# Mutating a nanobody against a HicB family antitoxin

The starting design was a 119-residue nanobody with no dependable placement on its target, a bacterial HicB family antitoxin from a type II toxin-antitoxin system. All structures and binding effects here were computed, not measured at the bench.

Target sequence: MYDFSVMFQPAEEGGYDVFVPALPGCVTQGDSLEEAKRMAEDAIRLYCESLIASGEPIPQRSGEFVGHVRIAAEPA

Starting nanobody: QVQLVESGGGLVQAGGTLKLSCAASGSVSVSDTAAWYRQAPGKQRELVASINSAGRTIYADSVKGRFTISKDNAENTLYLRMNSLKPEDTAVYYCKAWEEYEYYVNSYWGQGTQVTVSS

Structure prediction before any mutation:
Amino acid sequence: MYDFSVMFQPAEEGGYDVFVPALPGCVTQGDSLEEAKRMAEDAIRLYCESLIASGEPIPQRSGEFVGHVRIAAEPA
Amino acid sequence: QVQLVESGGGLVQAGGTLKLSCAASGSVSVSDTAAWYRQAPGKQRELVASINSAGRTIYADSVKGRFTISKDNAENTLYLRMNSLKPEDTAVYYCKAWEEYEYYVNSYWGQGTQVTVSS
């Protein structure tokens, strides 16, 4: 019963790099956002299964929020 | 410019062994997460194996028990030892490395090395 924040970052070559801040090294990629979401689910599952198999705790970051702040400014 | 260079590919008989290397330039590091991907003709590129900064490894089901990913941070090089090769392992193998920050990543692809496994 774990929820993870997932970052989908547009890649210069197209598609998305995917990373999970609470799970260091849980990274993947997808050629579309839909594919990237599926790859993220698979990567998180495999990562967590590996942690459980090695007796390590599953990390959690509660209360985190990622958002956008829009400003109207011209840089100096 | 290419910052990751794969080598070690070639033609091998089924059941054979190959070791792939991926040398990273000084501006790109394998010390965070690095991975091998492969792409067979007409198919999507797929994850083969990855290794993170703590040495945690992940393998695709199709290669578990046959392939071993490792890295040497001092040599800035990622490796893939491929044992018990099968014709279905035929593909171009690509190295990918990430530079990981708390809320941002940079990533880099190599140009690939061909692996061909004959029956």

Numbering runs sequentially along each chain, without an antibody scheme. Each round mutated the best design so far, called the template.

## The CDR2 and CDR3 loops

Round 1 changed threonine 57 to aspartate in CDR2 and serine 107 to tyrosine in CDR3, and predicted binding was worse. Neither version settled into place, so contacts could not explain why.

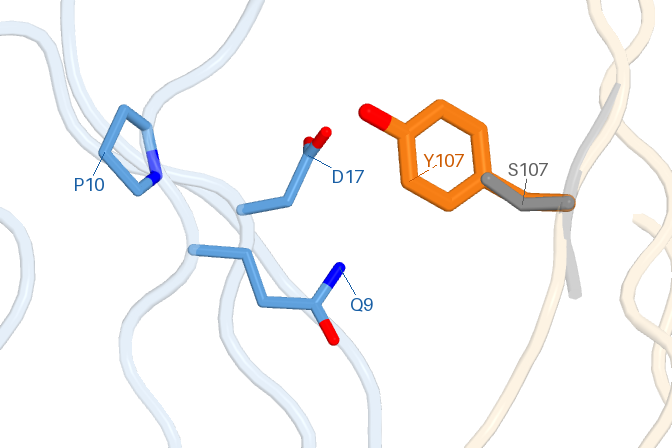
Serine 107 to tyrosine near target Gln9, Pro10 and Asp17, with the old binder laid onto the new pose, the old side chain gray, the new one orange and target residues blue. Throughout, dashed lines are the polar contacts of just the one model drawn; the description keeps to bonds found in a majority of the models.

In round 2, valine 105 to isoleucine in CDR3 had essentially no predicted effect. The placement remained uncertain, and the template stayed.

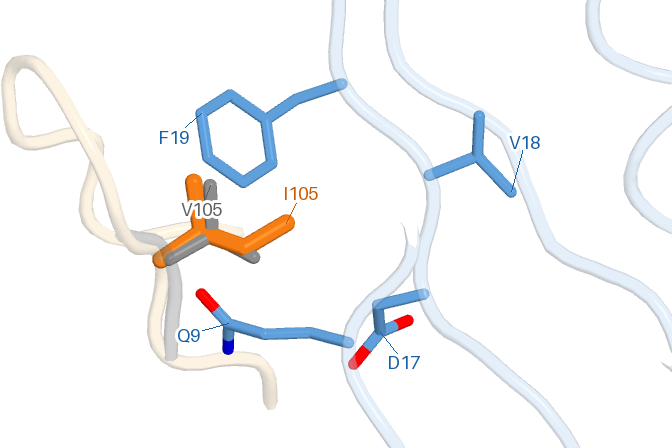
Valine 105 to isoleucine, with target Gln9, Asp17 and Phe19.

Round 3 took tryptophan 98 to tyrosine in CDR3, and the modelled interaction benefited greatly. The nanobody now had a defined position, with Tyr98 against Val27 on a target strand. The smaller ring may have fitted where the bulky indole could not. This became the template.

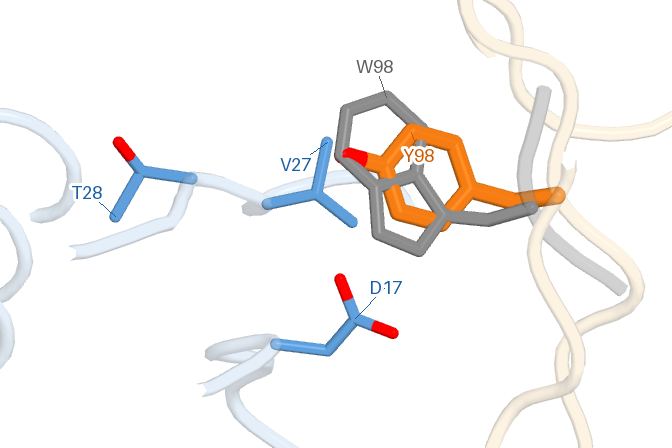
Tryptophan 98 to tyrosine, with target Asp17, Val27 and Thr28.

In round 4, arginine 56 to phenylalanine in CDR2 was predicted to bind worse. Arg56 had lain against the target's helical Tyr47 and Leu51, hydrogen bonded to its Ser50 and Ser54, and formed a salt bridge with its Glu56. Phenylalanine kept the packing but none of the polar bonds, which probably explained the drop. A new hydrogen bond from the nanobody's own Ser50 to the target's Gly25 backbone did not compensate.

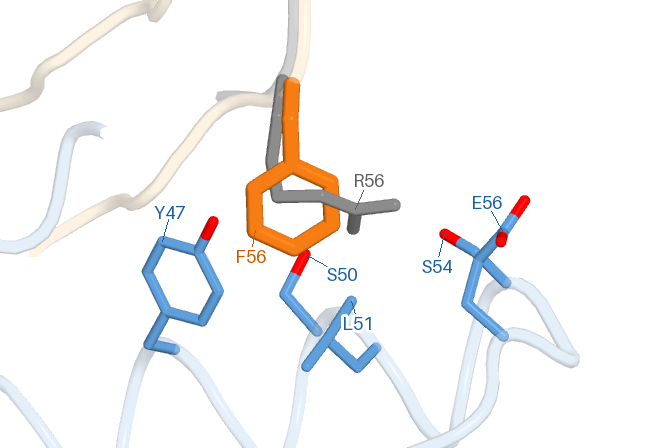
Arginine 56 to phenylalanine, with target Tyr47, Ser50, Leu51, Ser54 and Glu56.

Round 5 combined threonine 57 to aspartate with valine 105 to isoleucine, and the computed effect was favorable. Position 57 gave up a backbone hydrogen bond to target Ser50 and now only grazed it. Ile105 kept valine's backbone hydrogen bond to target Gln9 and its contact with Phe19, while the longer side chain also reached Asp17. This round alone could not divide the credit, and both mutations entered the template.

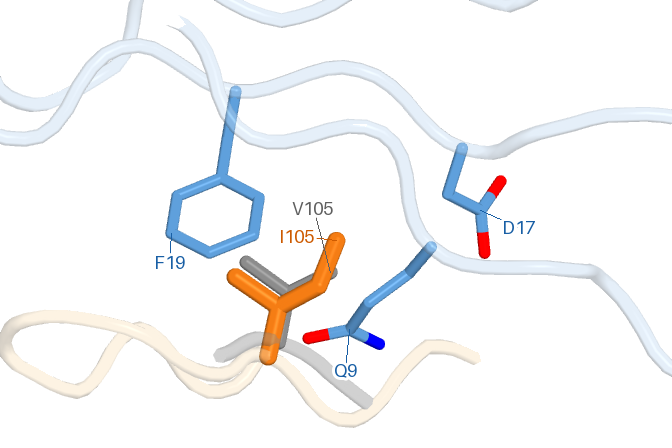
Valine 105 to isoleucine, with target Gln9, Asp17 and Phe19.

## The target's strands and the neighboring helix

Round 6 paired tyrosine 98 to tryptophan with isoleucine 105 to glycine, and the modelled interaction suffered badly. The defined placement that had held them against target Val27 and Phe19 was gone. Tryptophan had accompanied an uncertain placement before, but removing the side chain at 105 could also have contributed.

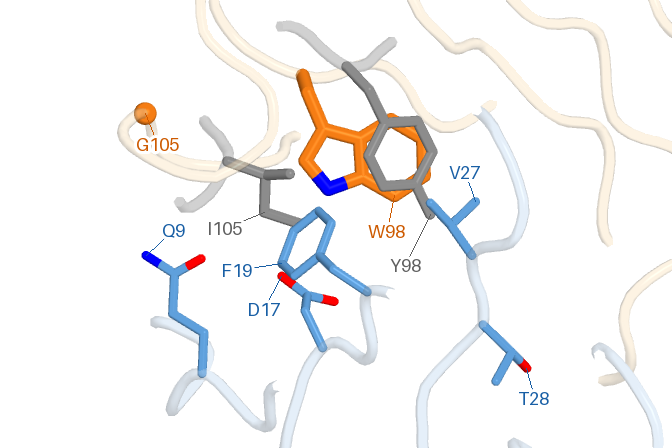
Tyrosine 98 to tryptophan and isoleucine 105 to glycine, with target Gln9, Asp17, Phe19 and Val27.

In round 7, arginine 56 to lysine plus isoleucine 105 to arginine was predicted to bind far worse. Lysine kept the packing, the salt bridge to target Glu56 and a hydrogen bond to target Ser50, but lost those to Ser54 and the Ser50 backbone. Arg105 lost contact with target Asp17, and nanobody Glu100 lost its hydrogen bond to the target's Gly25 backbone. Lysine's own cost could not be separated out.

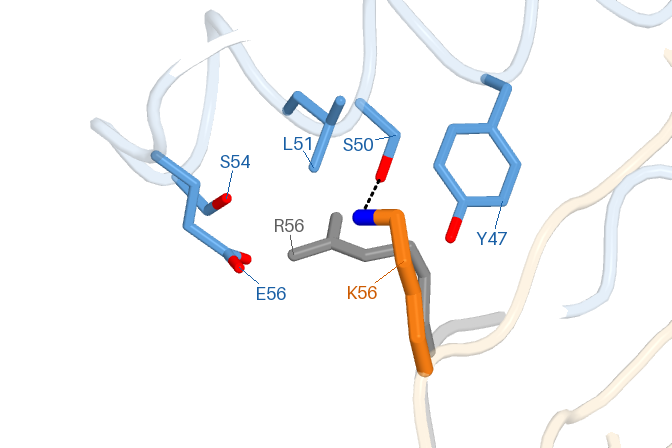
Arginine 56 to lysine, with target Tyr47, Ser50, Ser54 and Glu56.

Round 8 changed isoleucine 105 to tyrosine and serine 107 to glycine, with a strongly unfavorable computed effect. Tyr105 kept target Gln9 and Phe19 and reached Val27 and the Gly25 backbone, but left Asp17. Glycine also removed Ser107's hydrogen bond to Asp17. Elsewhere, nanobody Arg45 and Glu100 lost their hydrogen bonds to target Gln29 and Gly25. The new contacts apparently did not repay these losses.

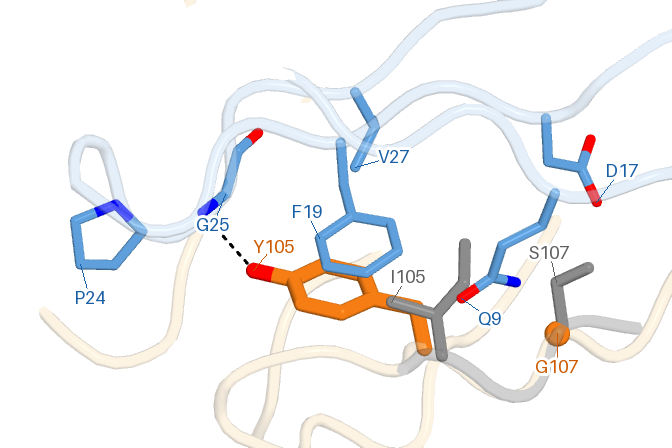
Isoleucine 105 to tyrosine and serine 107 to glycine, with target Asp17, Phe19, Gly25 and Val27.

## CDR3 around the target's Met7 and Phe19

In round 9, tyrosine 103 to valine made the modelled interaction much poorer. Tyr103 had nestled against target Met7, Pro21 and Val66 and hydrogen bonded to Glu64. Valine, short and without a hydroxyl, only brushed Met7, Gln9 and Phe19. The salt bridge from nanobody Glu102 to target Arg61 also disappeared, as did framework Gln44's contact with target Asp31, suggesting that the tyrosine steadied more than its own site.

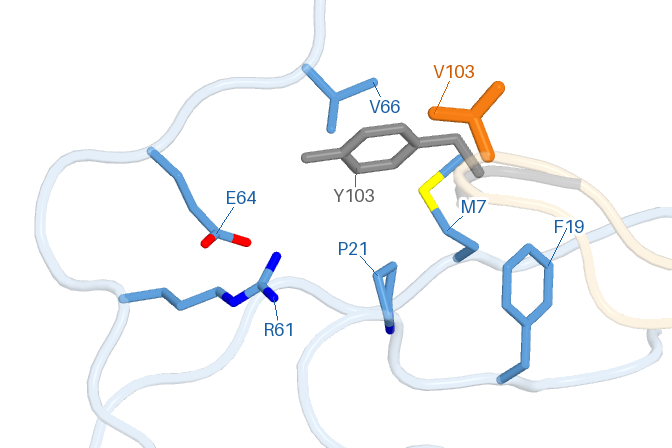
Tyrosine 103 to valine, with target Met7, Pro21, Glu64 and Val66.

Round 10 tried isoleucine 105 to arginine alone, and predicted binding was far worse. Arginine kept target Gln9 and Phe19 but lost Asp17, forming no salt bridge despite the opposite charge. The polar bonds of nanobody Glu100, Glu102 and Tyr103 went too, so the long, charged chain probably disturbed the loop. This mutation could by itself have accounted for round 7.

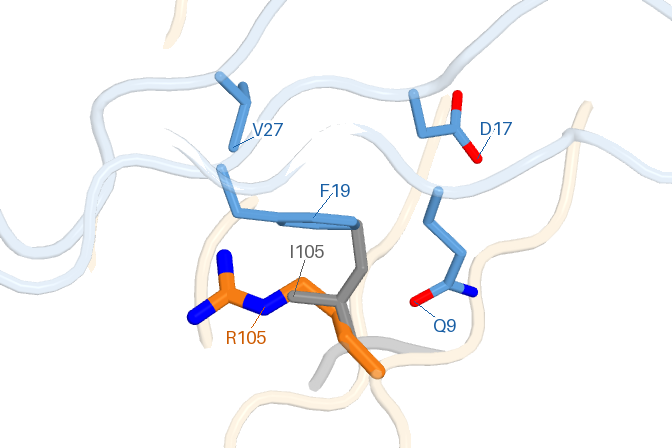
Isoleucine 105 to arginine, with target Gln9, Asp17, Phe19 and Val27.

In round 11, the computed effect of isoleucine 105 to valine was unfavorable. Target Gln9 and Phe19 stayed engaged, but the shorter side chain no longer reached Asp17. This isolated a benefit from isoleucine in the current template, although the same difference had not registered in round 2, when the placement was uncertain.

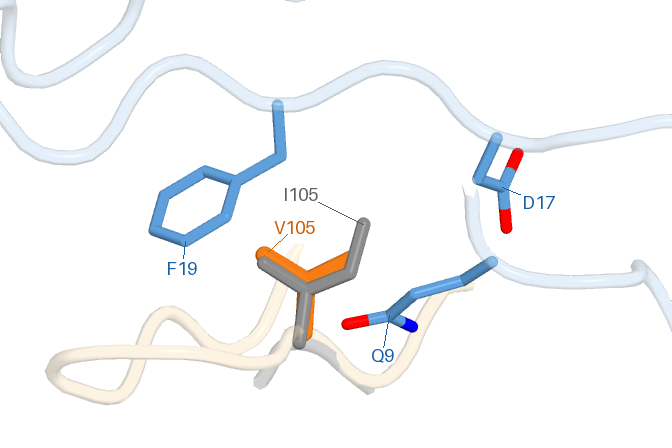
Isoleucine 105 to valine, with target Gln9, Asp17 and Phe19.

Round 12 took aspartate 57 to threonine and tyrosine 98 to phenylalanine, and the modelled interaction suffered greatly. Thr57 regained its backbone hydrogen bond to target Ser50, and Phe98 still met Val27. The losses lay elsewhere: nanobody Thr33 left target Val27, Tyr103 left Val66, and framework Arg45 lost its backbone hydrogen bond to Gln29. The nanobody may have shifted as a whole.

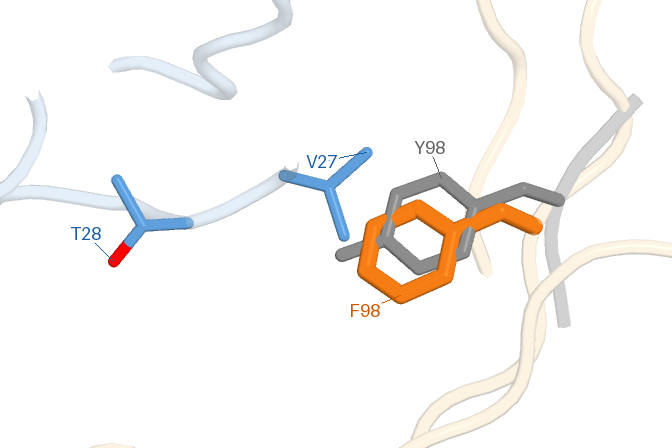
Tyrosine 98 to phenylalanine, with target Val27 and Thr28.

## Contacts along CDR2 and CDR3

In round 13, serine 50 to glycine in CDR2 with tyrosine 104 to arginine in CDR3 was predicted to bind worse. The nanobody's Ser50 had only skimmed target Gly25 and Val27, and glycine made no lasting contact. Position 104 stayed marginal to target Gln9 and Phe19. Nanobody Ile58 lost target Leu46, while Asp57 and Glu100 gained contacts, leaving no clear cause.

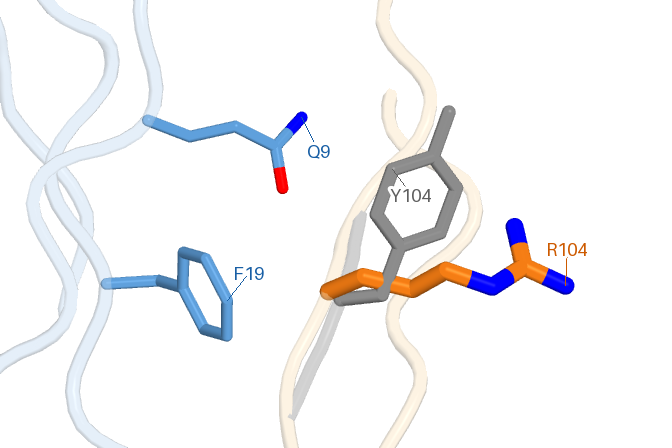
Tyrosine 104 to arginine, with target Gln9 and Phe19.

Round 14 changed tyrosine 101 to glycine in CDR3, with an unfavorable computed effect. Both residues hardly met target Phe19, but nanobody Ile105 lost its contact with Asp17. Glycine's flexibility may have loosened the loop that positioned it.

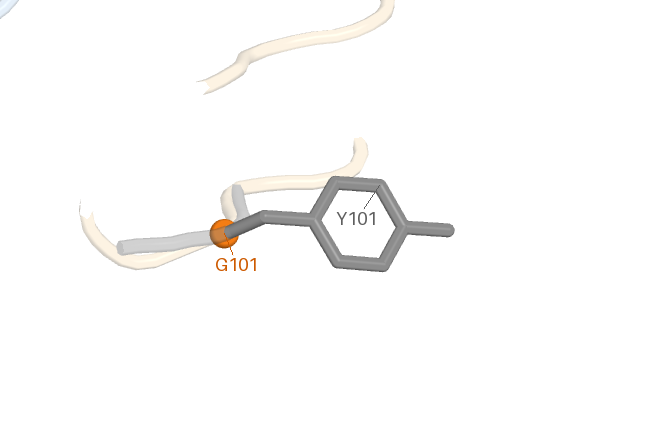
Tyrosine 101 to glycine, with no target residue close enough to be drawn.

In round 15, tyrosine 103 to asparagine weakened the modelled interaction. Although polar, asparagine did not retain the hydrogen bond to target Glu64, and the ring's packing gave way to faint contact with Met7 and Phe19. Nanobody Gln44 again left target Asp31. Polarity without reach seemed insufficient.

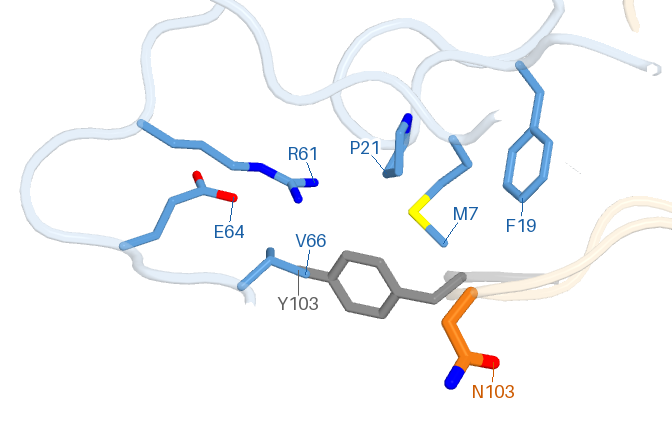
Tyrosine 103 to asparagine, with target Met7, Pro21, Glu64 and Val66.

Round 16 tried tyrosine 98 to phenylalanine alone, and predicted binding was far worse. The ring still lay against target Val27, yet nanobody Thr33, Gln44 and Arg45 lost their contacts with target Val27, Asp31 and Gln29. The hydroxyl evidently mattered, though no hydrogen bond from it to the target was seen to explain why. This mutation could alone have accounted for round 12, leaving the value of Asp57 unresolved.

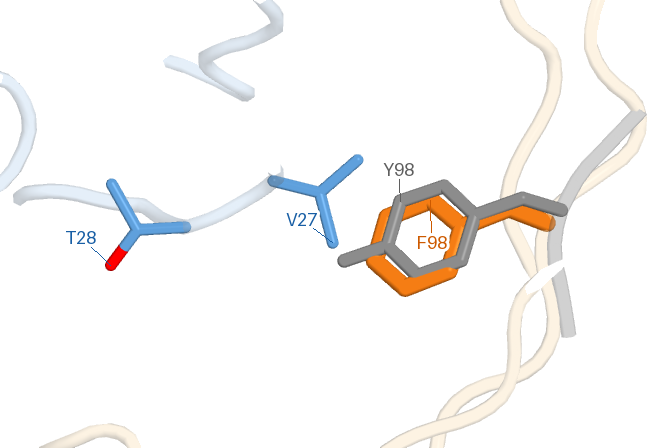
Tyrosine 98 to phenylalanine, with target Val27 and Thr28.

In round 17, the computed effect of isoleucine 105 to threonine was unfavorable. Threonine kept target Phe19 and the backbone bond to Gln9, and added another hydrogen bond to Gln9. Like valine, however, it fell short of Asp17, so nonpolar reach appeared to matter more than the added bond.

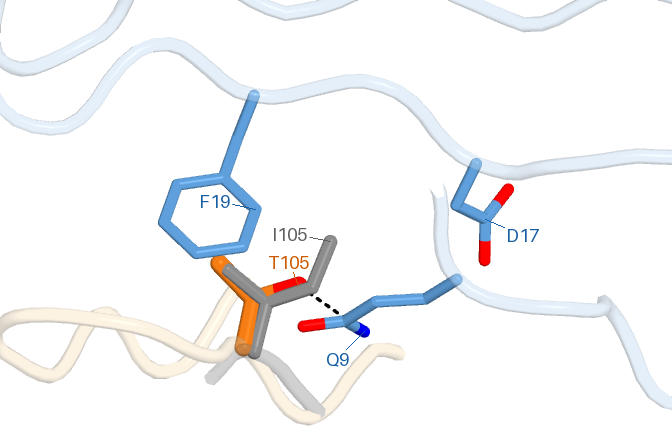
Isoleucine 105 to threonine, with target Gln9, Asp17 and Phe19.

Round 18 took tyrosine 103 to isoleucine, and the modelled interaction suffered. Tyrosine's packing and its bond to target Glu64 were replaced by glancing contacts with Met7, Gln9 and Phe19. Hydrophobicity alone apparently could not replace a long ring with a polar tip.

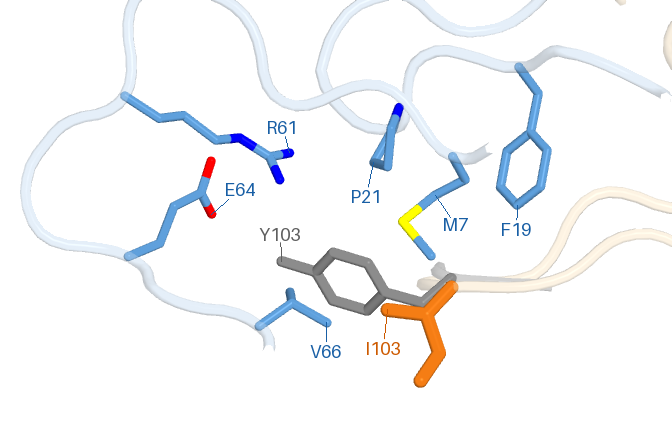
Tyrosine 103 to isoleucine, with target Met7, Pro21, Glu64 and Val66.

## The whole interface

The best design was the round 5 template, carrying threonine 57 to aspartate, tryptophan 98 to tyrosine and valine 105 to isoleucine. It was predicted to bind far better than the start, with moderate confidence in the interface.

Final nanobody: QVQLVESGGGLVQAGGTLKLSCAASGSVSVSDTAAWYRQAPGKQRELVASINSAGRDIYADSVKGRFTISKDNAENTLYLRMNSLKPEDTAVYYCKAYEEYEYYINSYWGQGTQVTVSS

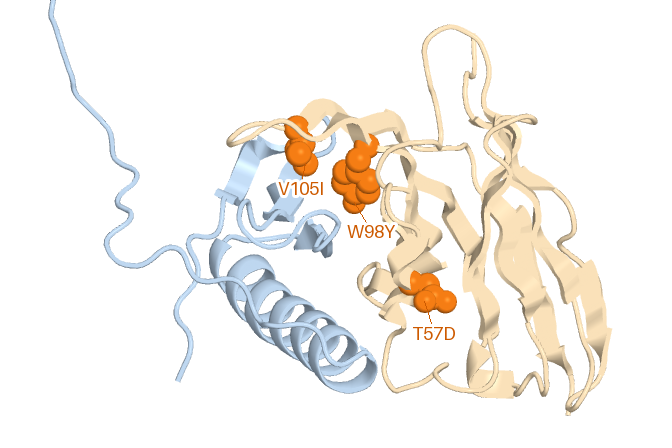
The final complex, with the target pale blue, the nanobody pale orange and side chains that differ from the start as orange spheres.

For this target, the predictions favored three CDR3 side chains: tyrosine at 98 against target Val27, tyrosine at 103 spanning Met7, Pro21, Val66 and Glu64, and isoleucine at 105 reaching both Phe19 and Asp17. In CDR2, they favored arginine at 56, which combined packing against the target's helix with hydrogen bonds and a salt bridge to Glu56.

Supporting contacts, never mutated in isolation, included nanobody Lys96 and Ser107 with target Asp17, Glu102 with target Arg61, and framework Tyr37, Gln44 and Arg45 along target Thr28 to Glu35.

The predictions argued against tryptophan or phenylalanine at 98, smaller side chains at 103, arginine or shorter residues at 105, phenylalanine at 56, and glycine at 101, even though that position made little direct contact.